# Stepwise substitutions in a minibinder against a Nocardiopsis RapZ C-terminal domain-containing protein

Target, a Nocardiopsis RapZ C-terminal domain-containing protein (possibly one domain of it): MPASSLPPRLRMISFGYAHGAPLGMWLVWDLRALLDDPAYVLDDLQRQRTGLDPVIAAHVLTTPGALEVAAGTVAALDLLRRRVGAGPAVIGWGCTGGKHRSVAMAEHLAVAARAAGWVVDVVHRDLHRPVLAG

Starting binder, 76 residues: DDEKEEAAKILKKFKKQLMGAKNPDPDNVIIVILTIGEIVKKTKDEDLIREFNRVARKIAKKHGLTKEEIKKKLNL

The predicted pose of the binder on its target:
């Protein structure tokens, strides 16, 4: 089949390492090592919320390192575009529980990738799992 | 749980991280501005909204973002 003029496809997978890493990821951000856990600044009620919540997302996005991770992901899109075929390229976003850092960063970069012309599917694998006690 | 106090904390972090950033990607800066703006506007606190606007303008100037570039991204 000839090379497609169709937009490239990208999957963002957020997950918790406590629940095991997914297979098939092309690029993986291990946010446990890179971004401070927002739980240190969240009260008990906020910890039950997820990175889909704008307040939680704002705390993650303003964490030192978040902009660098975002910039690195955007920079990688050119390489991914050259490699992607019929199936989607896959970027993984891992944190401990898969509810805060991974979810917020995956949603943020999905917006950025869509702005760059990608068709983006976001899967929050562990969103509904219990919050891990710290 | 004071929404205004939480927004003020986020705004302080926002200023620190974005003013200190070295050559950040413009699209990421704009997305963060939009995210923080939504949180601040929901408080309906006129002083916080004014402060957010002041900080956002300083950050845009620091990183060479124009009003037109920011407005263009608002429709994403």

The site was largely helical. The binder's first helix lay against target V55, A58, H59, T62, P64 and L67, and its second reached from target P54 to H108, V111 and A112. All structures and binding effects here were computed, not measured in a laboratory. Each step altered the incumbent, the best binder up to that point.

## 1. D2K and I36V

D2K with I36V was predicted to bind better. In helix 1, D2 had lacked a steady partner, whereas K2 formed a salt bridge with target D43. In helix 2, the shorter V36 left target A58 and only grazed T62. Charge pairing was the likelier benefit, though it was not isolated. Both substitutions were kept.

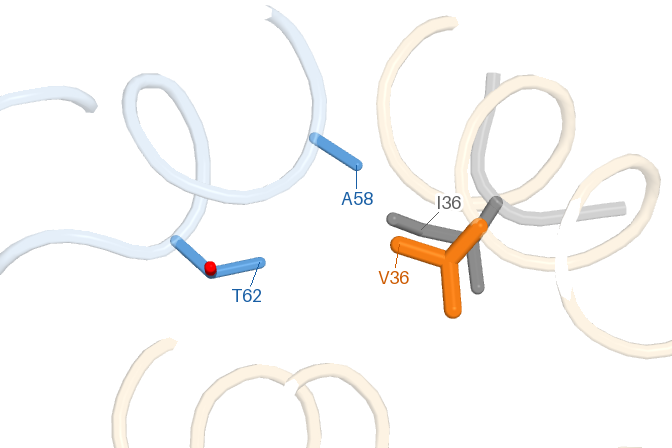
I36V near target A58 and T62, with the old side chain gray, the new one orange and target residues blue. Dashes in these pictures mark polar contacts in a single prediction; some don't hold up in repeat predictions, and the text doesn't count them.

## 2. K2R, N28Y and V32W

K2R, N28Y and V32W gave a far poorer predicted binder, with no reliable placement on the target. In helix 2, N28 had hydrogen-bonded to target H108 and V32 had rested against L61. Large aromatic rings may have crowded this surface, although a contribution from R2 could not be excluded.

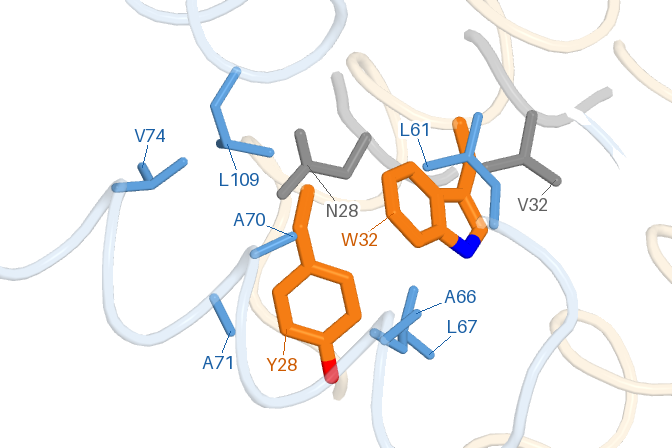
N28Y and V32W near target L61, L67, A70 and V74.

## 3. E6K, Q17I and V32Y

Together, E6K, Q17I and V32Y were expected to hurt greatly, and the docking became uncertain. The substitutions reversed the charge of a side chain that had hydrogen-bonded to target Q46, replaced the glutamine beside target P64, and again put a ring where valine had met L61. Any could have been responsible.

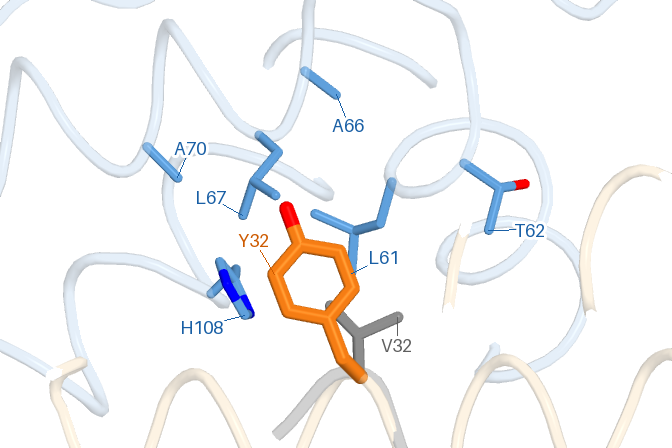
V32Y near target L61, L67 and H108.

## 4. K2R, I10R and K13F

The variant with K2R, I10R and K13F was predicted to bind far worse, and its position could not be established. In helix 1, I10 had covered target A58 and H59, while K13 had hydrogen-bonded to H59. Arginine plausibly suited the close nonpolar contact poorly, and phenylalanine's side chain could not supply those bonds.

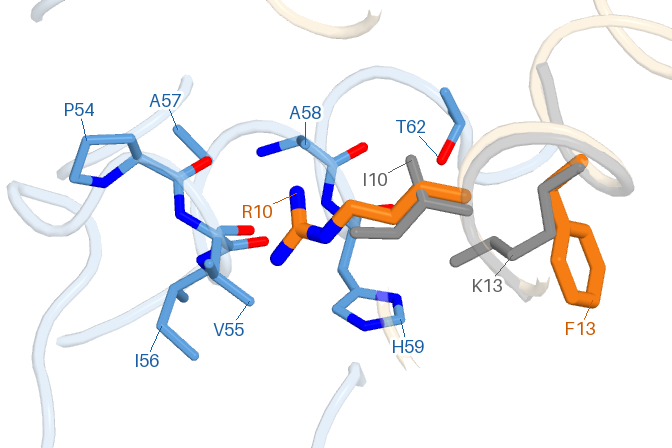
I10R and K13F, laid onto the earlier design's pose, near target A58, H59 and T62.

## 5. E6D

E6D alone was expected to help and was carried forward. Like glutamate, the aspartate in helix 1 hydrogen-bonded to target Q46 and lay against V55. The contacts did not explain the gain, although a shorter acid may lose less freedom on binding.

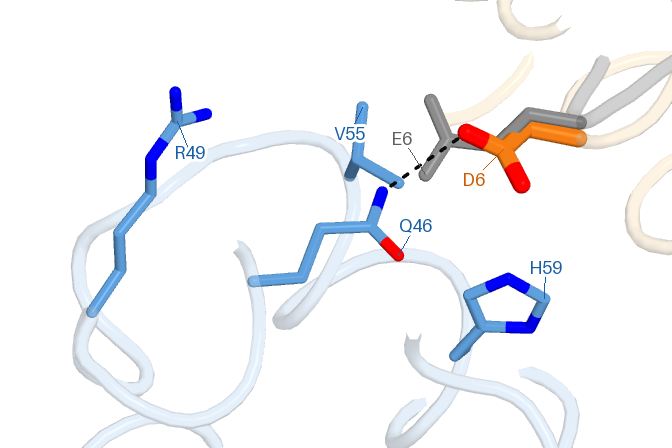
E6D near target Q46, V55 and H59.

## 6. D6W and I10L

Combining D6W and I10L produced a much poorer predicted binder that lacked a dependable binding mode. Tryptophan replaced the small acid bonded to target Q46 with a bulky ring, and leucine moved the branch point of the side chain over target A58 and H59. Either could have spoiled the fit.

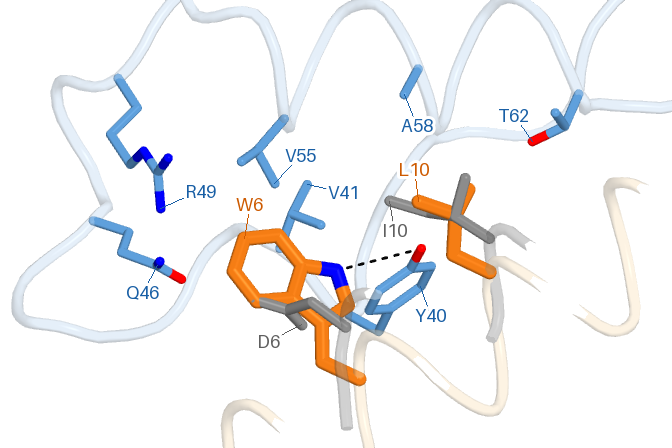
D6W and I10L near target Q46, V55 and A58.

## 7. I10L and K13S

I10L with K13S was also predicted to bind far worse, with no trustworthy complex. Serine was probably too short to reproduce lysine's contacts with target H59 and T62. The recurrence of leucine suggested sensitivity to shape at binder position 10, but I10L was never tested alone.

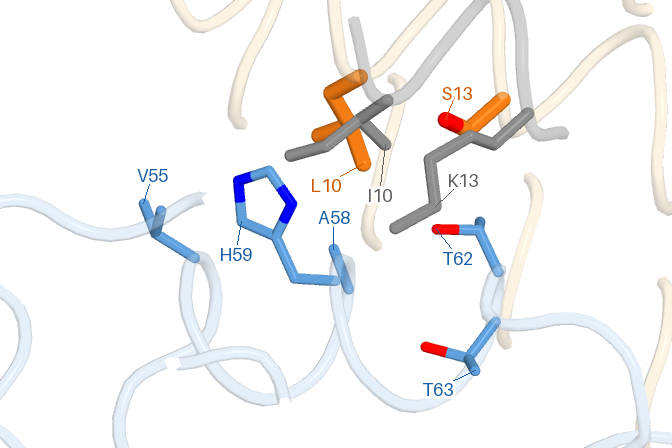
I10L and K13S near target A58, H59 and T62.

## 8. I31H and V32I

I31H and V32I yielded a better predicted binder, the new incumbent. In helix 2, H31 gave up isoleucine's contact with target A112, stayed against V111 and H108, and hydrogen-bonded to H108. V32 had only skimmed the target in the incumbent, whereas I32 settled against L61, L67 and H108, apparently filling spare room.

Elsewhere, binder K2 exchanged its salt bridge for a bond to the target V41 backbone, D6 gained a bond to target H59, and N28 lost its bond to target H108.

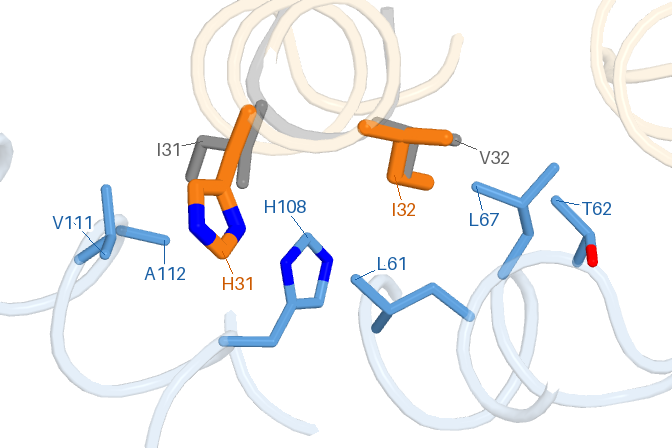
I31H and V32I near target L61, L67, H108 and V111.

## 9. D6E, Q17E and P26K

D6E, Q17E and P26K were expected to hurt. E6 kept the bonds to target Q46 and H59, E17 stayed against target P64, and K26, like the proline, found no steady partner. Binder K2 lost its hold on target V41 and D43. The result agreed with the preference for aspartate in step 5, without isolating it.

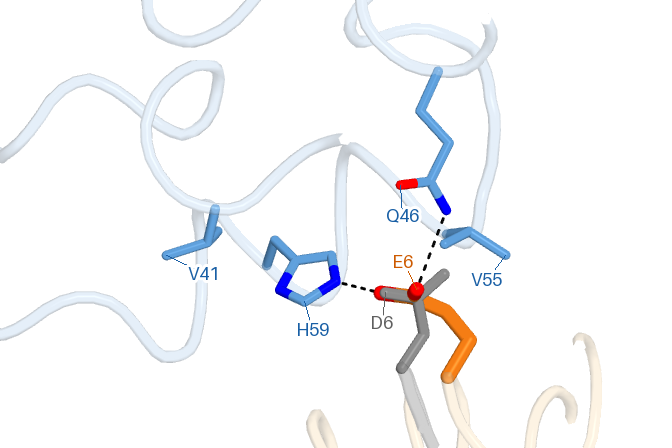
D6E near target V41, Q46, V55 and H59.

## 10. K13V and N28K

Predicted binding was far worse with K13V and N28K, and no convincing arrangement emerged. Valine removed the side chain bonded to the target H59 backbone, while lysine placed a long, charged group beside target H108. Their effects could not be separated.

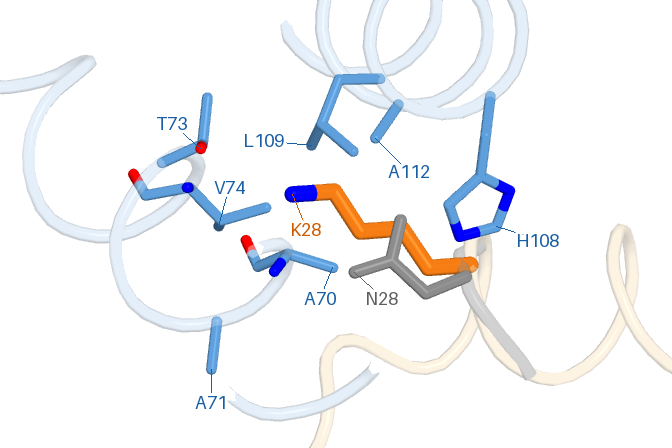
N28K, laid onto the earlier design's pose, near target A70, H108 and A112.

## 11. Q17E and D25N

Q17E paired with D25N was predicted to bind better, and both were retained. Binder residue 17 still met target P64, and loop residue 25 still met V74, so the contacts left the gain unexplained. A neutral amide may have suited the nonpolar V74 better than an acid. Q17E had now appeared in both a poorer and a better variant.

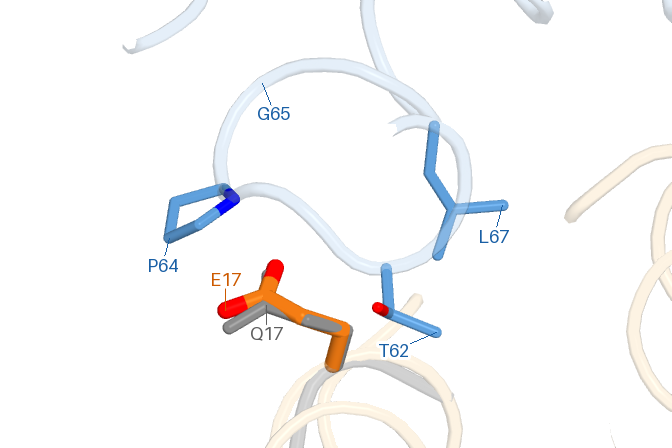
Q17E near target T62, P64 and L67.

## 12. P24A and H31V

P24A and H31V made a poorer predicted binder. In the loop, A24 brushed target L67, where proline had made no steady contact. V31 still touched target H108 but lost the hydrogen bond to it and the contact with V111. This supported a role for histidine, although removing proline may also have loosened the loop.

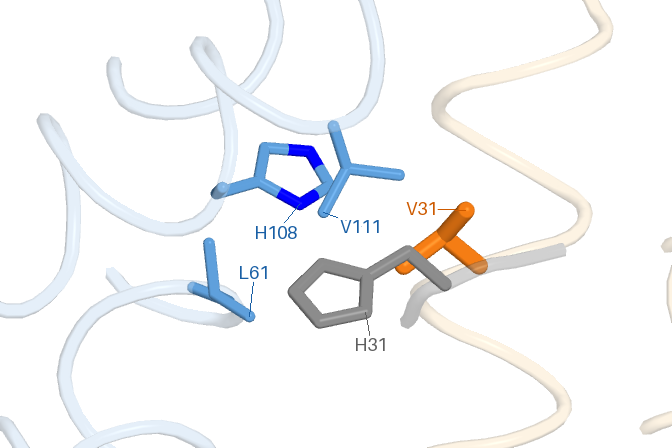
H31V near target L61, H108 and V111.

## 13. F14L and T35M

F14L with T35M was expected to hurt. In helix 1, L14 preserved the contact with target T62. In helix 2, M35 added target L61 to threonine's partners, A57 and A58. However, binder D6 lost its bond to target H59 and D27 left target A115, suggesting that the extra reach came with a shift in fit.

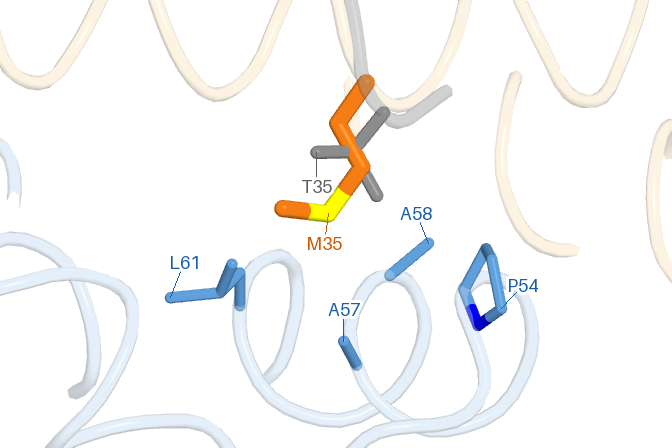
T35M near target A57, A58 and L61.

## 14. N25E and I32A

The N25E and I32A variant was predicted to bind far worse. E25 touched target A71 as well as V74, but A32 lost isoleucine's contacts with L61 and H108. Binder K2 and D6 also lost their bonds to target V41 and H59, respectively. A gap at position 32 was a plausible cause, as was returning an acid to position 25.

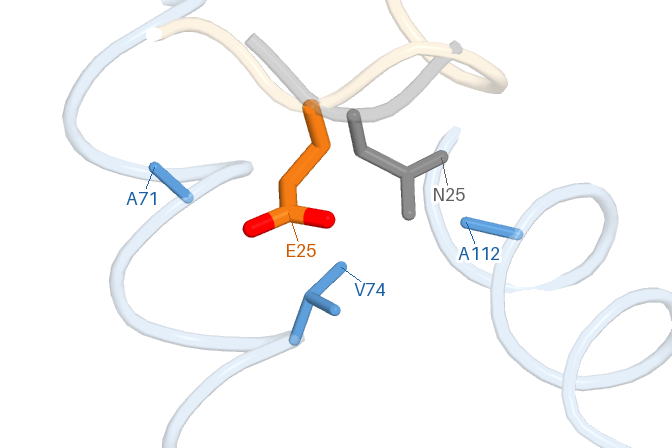
N25E near target A71, V74 and A112.

## 15. N28L

N28L left predicted binding about the same and was not adopted. Leucine kept the contact with target H108 and added A112. Binder K13 gained a bond to target H59, while K2 and D6 lost theirs to V41 and H59, respectively. The added nonpolar contact brought no clear net benefit.

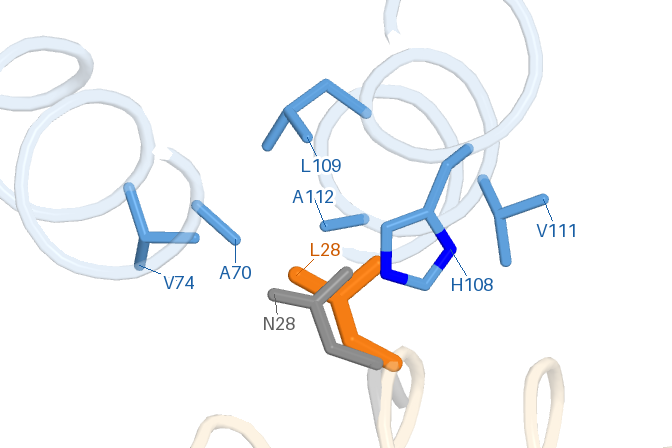
N28L near target H108, V111 and A112.

## 16. K9S, I39V and K73M

K9S, I39V and K73M were expected to help and were kept. S9 in helix 1 made slight contact with target H59, V39 in helix 2 retained P54 and V55, and M73 in helix 4 had no steady target partner. Binder K13 lost its bond to the target H59 backbone. These contacts offered no clear reason for the gain.

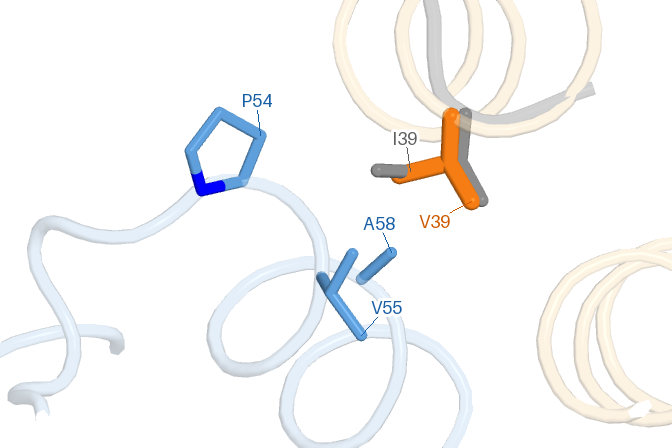
I39V near target P54, V55 and A58.

## The best design and the target's preferences

The design from step 16 was the best overall, a far better predicted binder than the start, with a confidently modelled interface.

Final sequence: DKEKEDAASILKKFKKELMGAKNPNPDNVIHIILTVGEVVKKTKDEDLIREFNRVARKIAKKHGLTKEEIKKMLNL

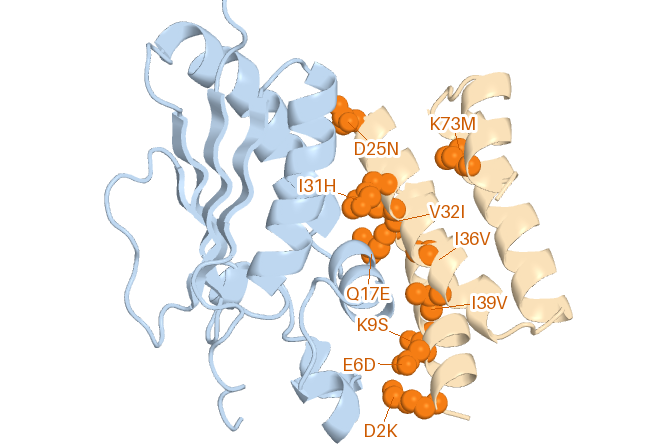
The final complex, with the target pale blue, the binder pale orange and side chains that differ from the start as orange spheres.

In helix 1, the predictions favored lysine at position 2 near target V41 and D43, and a short acid at 6 bonded to target Q46 and H59. Binder I10 over target A58 and H59, and K13 against T62, appeared worth preserving, although they were only replaced alongside other residues. Binder E17 lay near the like-charged target E68, a possible liability.

Along the loop and helix 2, the predictions favored a neutral amide at 25 beside target V74, histidine at 31 bonded to H108, and a medium-sized aliphatic side chain at 32 against L61. Compact T35 and V39 covered target A57 and A58, and P54 and V55, respectively. Position 28 accepted asparagine or leucine.

Subject to the uncertainty of combined substitutions, the predictions argued against aromatic rings or alanine at 32, tyrosine or lysine at 28, tryptophan or lysine at 6, and arginine at 2.